The starting design is a 65-residue minibinder whose two helices lie against a polyketide cyclase from Actinomycetes.

Target: MIEVQREVITSADPRSAFDYLADFTTTEQWDAGSIRTVRIRGNGDIGTHYANSAKFAGRTRDVDYEVIALTPGSSIELRGSTSALMAHDIITVEPHPSGSAVTYRVEFTFRGWLRYAEPILRRTMSNRADHSAAGLRRELARLQA

Starting design: QEEKEEKEEKMKEKKELLEALVMALSFFFEKNEDDDNEEIDKLADAAASIIFDLAEKIEELEEEQ

Predicted structure:
């Protein structure tokens, strides 16, 4: 299993930051490699599905994400899977003296022999996470003056 | 059937060779984990791309059984 996590401090208030990020379609704006994310069923509550198309490991890959946990105003968790991996995305928003502390965490579980590639994959995922954190910082800054 | 068994054995051999290659590459990246070098990043991206493509193909062939 590989995990990557980044924290972004933003002047955006916690409610505005959470409302923006809880809409997973916004990954088109901030998440590295994401091309298109559309809600295909649900209202944003647990059980909502998003169809995501993103560049990952050299190719455009389609993933169906399901919202599996939601604490309104605070956190949202989604699960995506393919034949080769499962991704668990966790977005948390907490109050901070400067506005909000936003944490984006992804846990990747790989099947079988792909576990031998974890040192390679960790490096690629870590670099991708740096780009996503930059995107988060940029888009959250636009929510507040 | 004999053809099915022959295909399964060839698949195991290819998978074992792939695993050995991946372990060798992983050893390189482990030894260079602290090296903040853009060329190593590009190599990791390229290796990851190939590894995922092969993993998907292996899974497709195994599901045909």
């Amino acid at each position: 299993m590989i995990e990557v996590q980044r924290e972004v401090i933003t002047s955006a208030d916690p409610r505005s930051a959470f409302d923006y990020l809880a809409d997973f379609t916004t990954t088109e704006q901030w998440d590295a490699g994401s091309i298109r994310t559309v809600r295909i069923r649900g209202n944003g509550d647990i059980g909502t599905h998003y169809a995501n198309s993103a560049k990952f490991a050299g190719r455009t890959r389609d993933v169906d994400y399901e919202v599996i946990a939601l604490t309104p105003g605070s956190s949202i968790e989604l699960r995506g899977s393919t034949s080769a991996l499962m991704a668990h995305d966790i977005i948390t928003v907490e109050p901070h003296p400067s506005g909000s502390a936003v944490t984006y965490r992804v846990e990747f579980t790989f099947r079988g022999w792909l576990r031998y590639a974890e040192p390679i994959l960790r490096r690629t995922m870590s670099n991708r996470a740096d780009h996503s954190a930059a995107g988060l910082r940029r888009e959250l800054a636009r929510l507040q003056a | 059937q004999e053809e099915k068994e022959e295909k399964e054995e060839k698949m195991k051999e290819k998978k074992e060779l792939l695993e050995a290659l991946v372990m060798a590459l992983s050893f390189f990246f482990e030894k260079n984990e602290d090296d903040d070098n853009e060329e190593i990043d590009k190599l990791a991206d390229a290796a990851a791309s190939i590894i995922f493509d092969l993993a998907e193909k292996i899974e497709e062939l195994e599901e045909e059984q």

The binder's first helix runs along a helical stretch of the target, from W113 to R123. Its second helix follows the same stretch and also reaches neighboring strands and loops, where binder F52 sits among hydrophobic side chains and acidic residues face target R59 and R61. All structures and binding effects here are computed predictions, not measurements. Each variant is compared with the template, the best design so far.

What does E56D, in the binder's second helix, do?

Result: The variant is predicted to bind more tightly and becomes the template. E56 forms a salt bridge with target R61, whereas D56 pairs with both R59 and R61. The shorter side chain probably holds the same negative charge where both arginines can reach it.

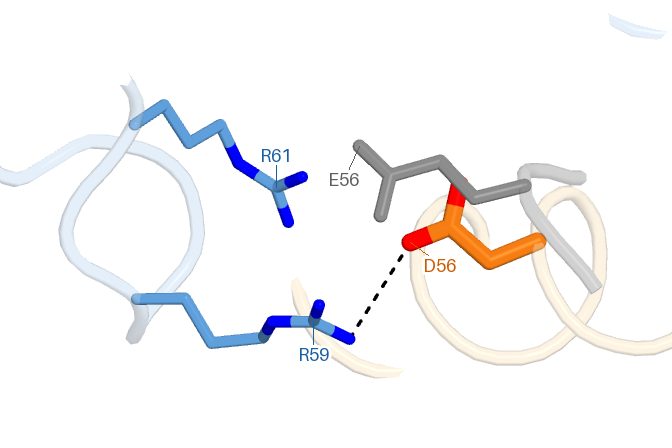
E56D with target R59 and R61, showing the old side chain in gray, the new one in orange and target residues in blue. In every panel, a dashed line is a polar contact in that particular model; a bond that most other predictions lack is treated as absent in the text.

What happens with I40L and A55N, both in the second helix?

Result: Predicted binding is tighter, and both edits join the template. L40 rests against target R123 as isoleucine did. N55 keeps alanine's contacts with target W113 and L114 and adds a hydrogen bond to W113. That bond is a plausible contributor, but neither edit is tested alone.

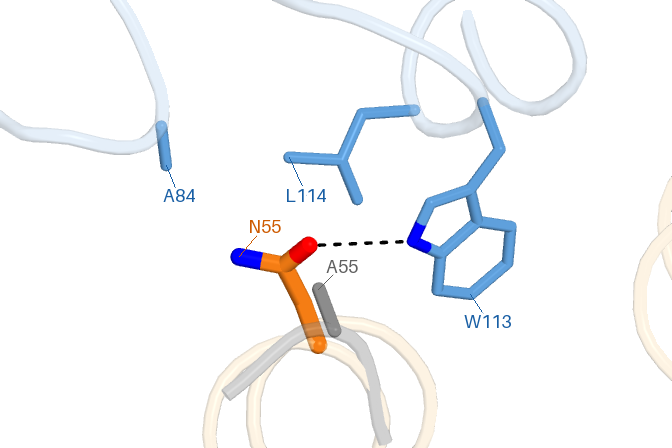
A55N beside target A84, W113 and L114.

How do K15R and A47K, one in each helix, compare?

Result: This pair is predicted to bind far more weakly. R15 gives up lysine's contact with target W113, and binder E19 and V22 lose aromatic contacts too. K47 presses on target I120, which alanine only grazed. A charge beside that hydrophobic residue may be costly, though either edit could be responsible.

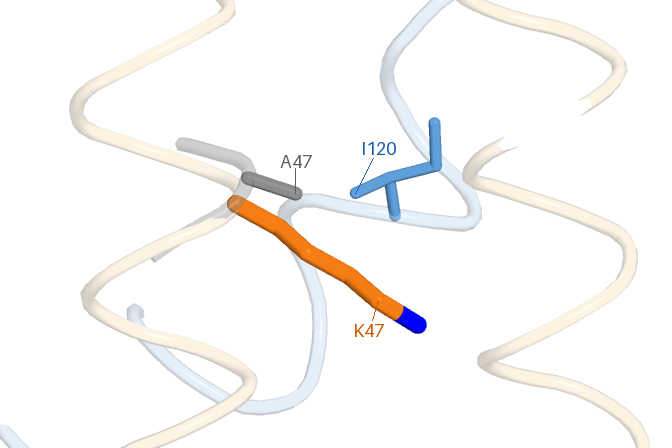
A47K next to target I120.

What about A48V, in the middle of the second helix?

Result: Predicted binding is essentially unchanged, so the template keeps alanine. Valine turns faint contacts into closer ones with target A57, I120 and L121 and reaches F56, while binder F52 loses target L85. The gain and loss may offset each other.

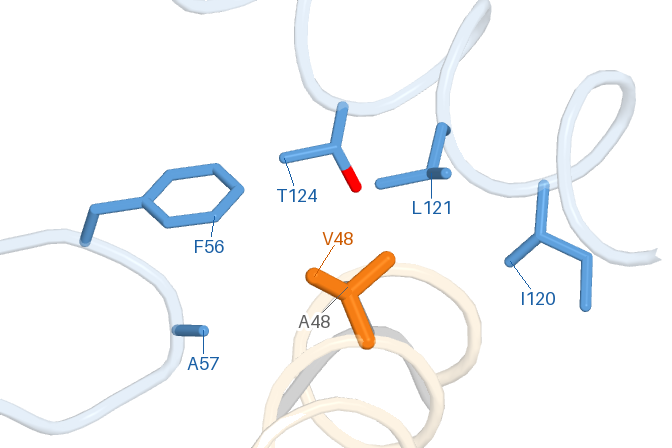
A48V among target F56, A57, I120, L121 and T124.

What follows from V22I, in the first helix?

Result: The variant is predicted to bind more weakly. I22 retains target Y116 and A117 but loses W113, as does binder K15, although binder I51 gains target I120. The extra carbon may disturb a snug fit.

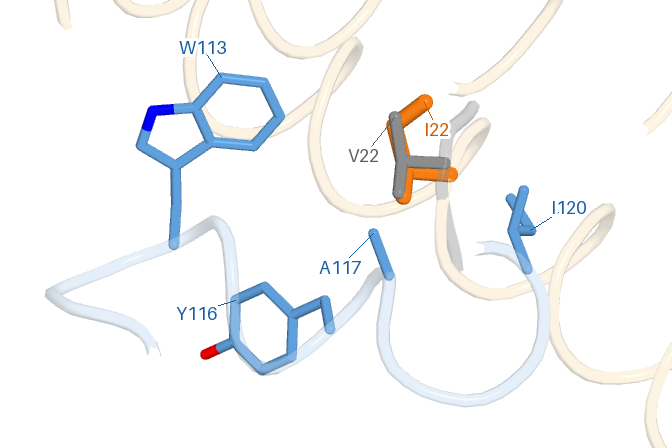
V22I with target W113, Y116, A117 and I120.

And if V22I comes with K15E?

Result: Again, predicted binding is weaker than the template's. E15 makes no lasting contact with the target, but I22 keeps all of valine's partners, including W113. Losing that particular contact therefore cannot explain both variants; what they share is isoleucine at 22 and position 15 leaving W113.

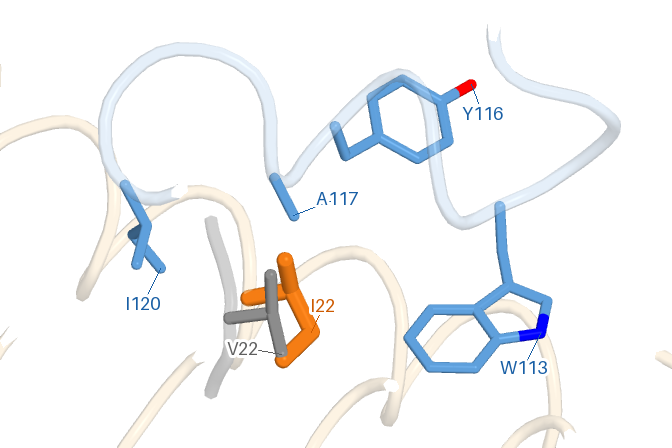
V22I, from the variant with K15E, beside target W113, Y116, A117 and I120.

What if V22I is paired with I51A, in the second helix?

Result: Much weaker binding is predicted. A51 only brushes target W113 and A117, where isoleucine sat firmly, and I22 keeps just W113. Contacts made by binder K15, E19 and F52 also drop away, despite new ones with target I120. Since V22I alone costs less, shrinking position 51 appears to add to the penalty, perhaps by leaving a gap.

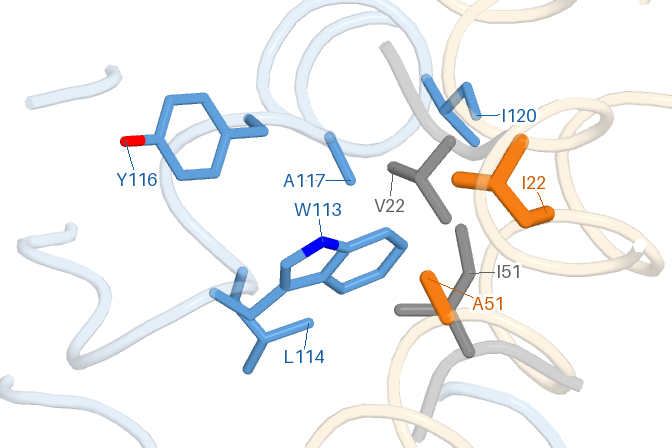
V22I and I51A near target W113, L114, Y116, A117 and I120.

How do the neighboring edits I51V and F52Y fare?

Result: The variant is predicted to bind much more weakly. V51 keeps target W113 and A117. Y52 keeps target F56, A57 and L121 but loses R61, L85 and F110, and some first-helix contacts go as well. A hydroxyl may fit poorly in this largely hydrophobic pocket, but its effect is not separated from that of I51V.

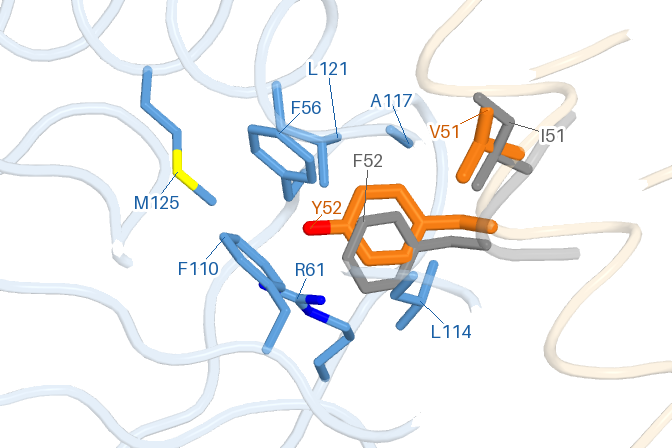
F52Y and I51V with target residues including F56, R61, F110, A117 and L121.

What do L25F and A44P, in opposite helices, do?

Result: Predicted binding is far weaker, and the binder cannot be placed reliably. In the template, L25 lies against target I120, while A44 meets R123 and hydrogen-bonds to T124 through its backbone. Proline could distort the helix and phenylalanine could crowd I120, but there are no dependable contacts to check either idea.

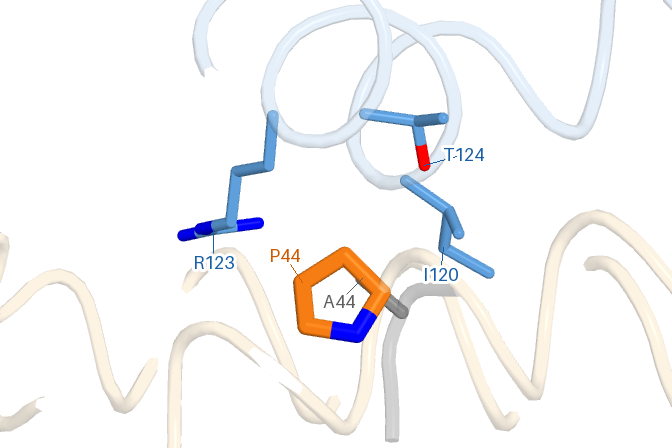
A44P near target I120, R123 and T124.

What about D45E, in the second helix?

Result: Little change in binding is predicted, and the template stands. D45 hydrogen-bonds to target T124, which the longer E45 merely skims. That bond seems dispensable.

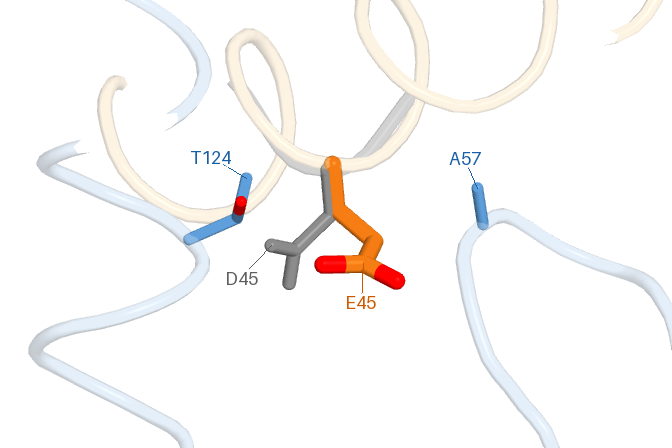
D45E beside target A57 and T124.

What happens with L25E in the first helix and E33A in the connecting loop?

Result: The pair is predicted to bind far more weakly. E25 nearly loses leucine's contact with target I120, while position 33 is only faintly in touch with the target before or after. Replacing a hydrophobic contact with a charge is the likelier cause, though it is not isolated.

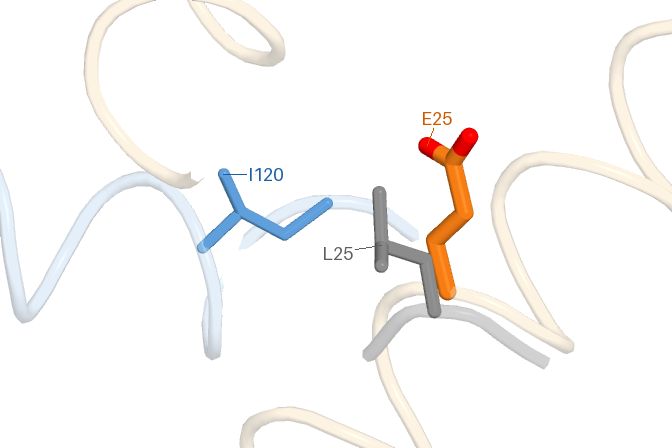
L25E next to target I120.

How does D36E, in the same loop, compare?

Result: Predicted binding stays about level, and the edit is not kept. Both acids only graze target R123, so length apparently matters little here.

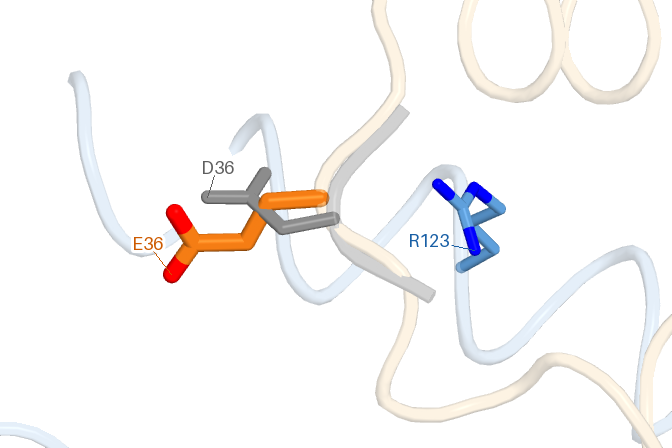
D36E near target R123.

What if A47K is combined with I58F, late in the second helix?

Result: The variant is predicted to bind much more weakly, with no trustworthy placement on the target. In the template, I58 leans on target W113 and A47 is just within reach of I120. Both variants carrying A47K suffer heavily, which casts suspicion on it, but a bulky ring at 58 could also interfere.

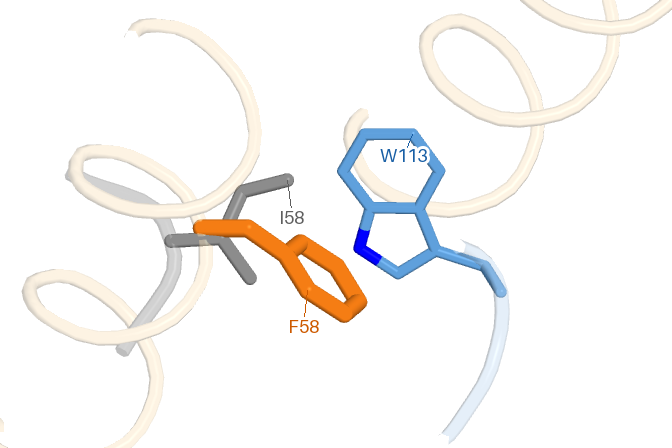
I58F beside target W113.

What does D45E do alongside E59D?

Result: The two are predicted to leave binding much the same, so neither is adopted. E45 again gives up the hydrogen bond to target T124, and the shorter D59 loses glutamate's bond to target S83. Neither bond appears essential.

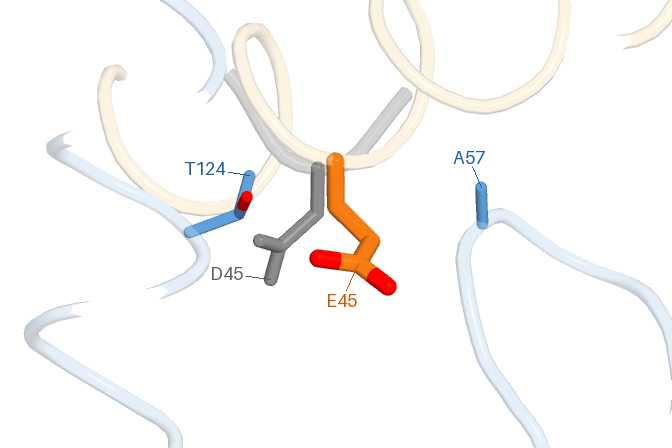
D45E, from the variant with E59D, near target A57 and T124.

What comes of F29M and F52T, one in each helix?

Result: Predicted binding is far weaker. M29 holds target P119 and I120 but loses R123. Of phenylalanine's broad set of partners, T52 retains only target F56. Small, polar threonine probably leaves the pocket underfilled, although F29M may share the cost.

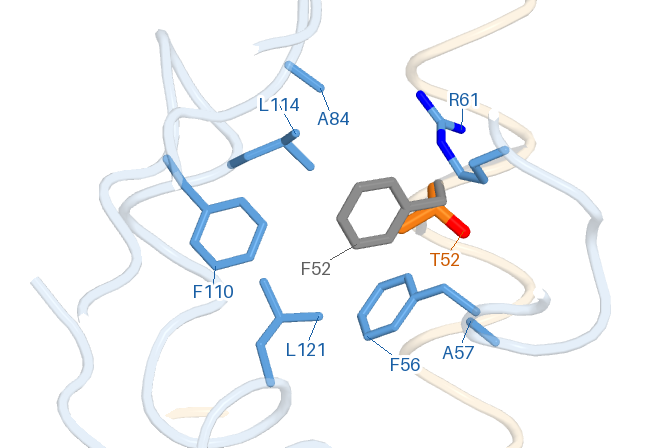
F52T among target residues including F56, A57, R61, F110 and L121.

And L25N together with D56N?

Result: This variant is predicted to bind much more weakly. N25 scarcely reaches target I120, and neutral N56 loses the salt bridges to target R59 and R61. Binder F29 also leaves target P119, and binder D41 loses its hydrogen bond to target N127. The lost hydrophobic contact and the lost charge may both matter.

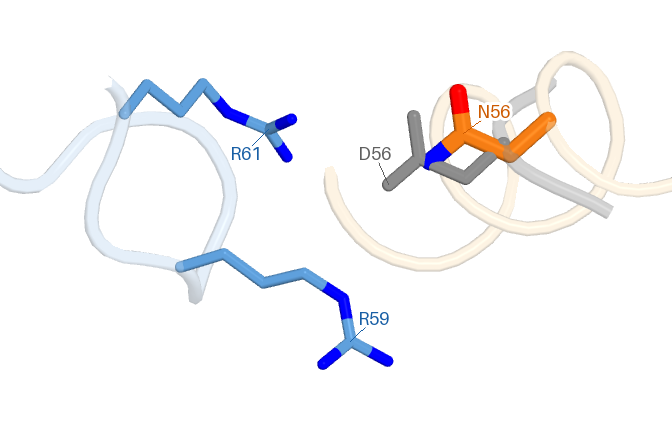
D56N facing target R59 and R61.

What about Q1N, at the binder's N-terminus, with M23K in the first helix?

Result: No appreciable change in binding is predicted, and the template is retained. Position 1 has no stable target partner either way. K23 lies against target Y116 as methionine did, presumably using the hydrocarbon part of its side chain. Binder F52 loses target L85 without an evident net cost.

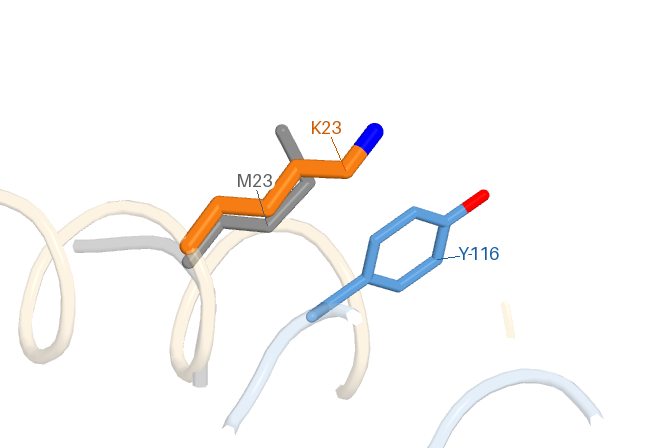
M23K against target Y116.

The best design overall carries I40L, A55N and E56D, and is predicted to bind far more tightly than the start, with a confidently modeled interface.

Final design: QEEKEEKEEKMKEKKELLEALVMALSFFFEKNEDDDNEELDKLADAAASIIFDLNDKIEELEEEQ

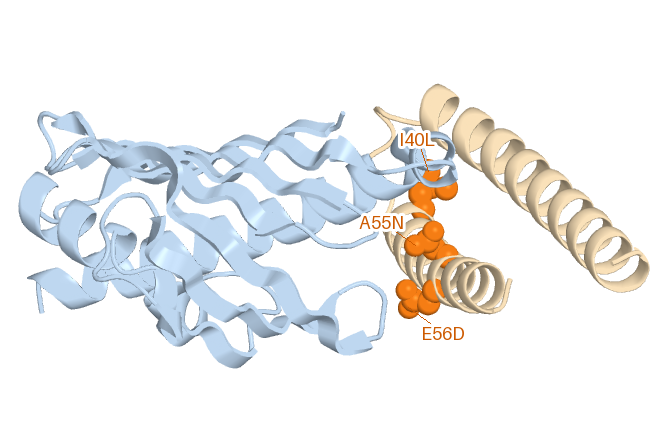
The final complex, with the target in pale blue, the binder in pale orange and the side chains that differ from the start as orange spheres.

So what does this target want? The predictions favor a close hydrophobic fit: binder F52 in the pocket lined by target F56, L85, F110 and L121, binder V22 and I51 against target W113 and A117, and binder L25 and F29 over target I120. They favor a short acid at binder 56, between target R59 and R61. Binder N55, hydrogen-bonded to target W113, and L40, against target R123, are favored as a pair, and K15 is best left on W113. Binder positions 1, 23, 36, 45, 48 and 59 tolerate the edits tried, without predicted gain.

The predictions argue against isoleucine at binder 22. Less certainly, because these edits come in pairs, they discourage shrinking 51, putting tyrosine or threonine at 52, replacing L25 with a polar or aromatic residue, and neutralizing 56. The same caution applies to proline at 44, lysine at 47 and phenylalanine at 58.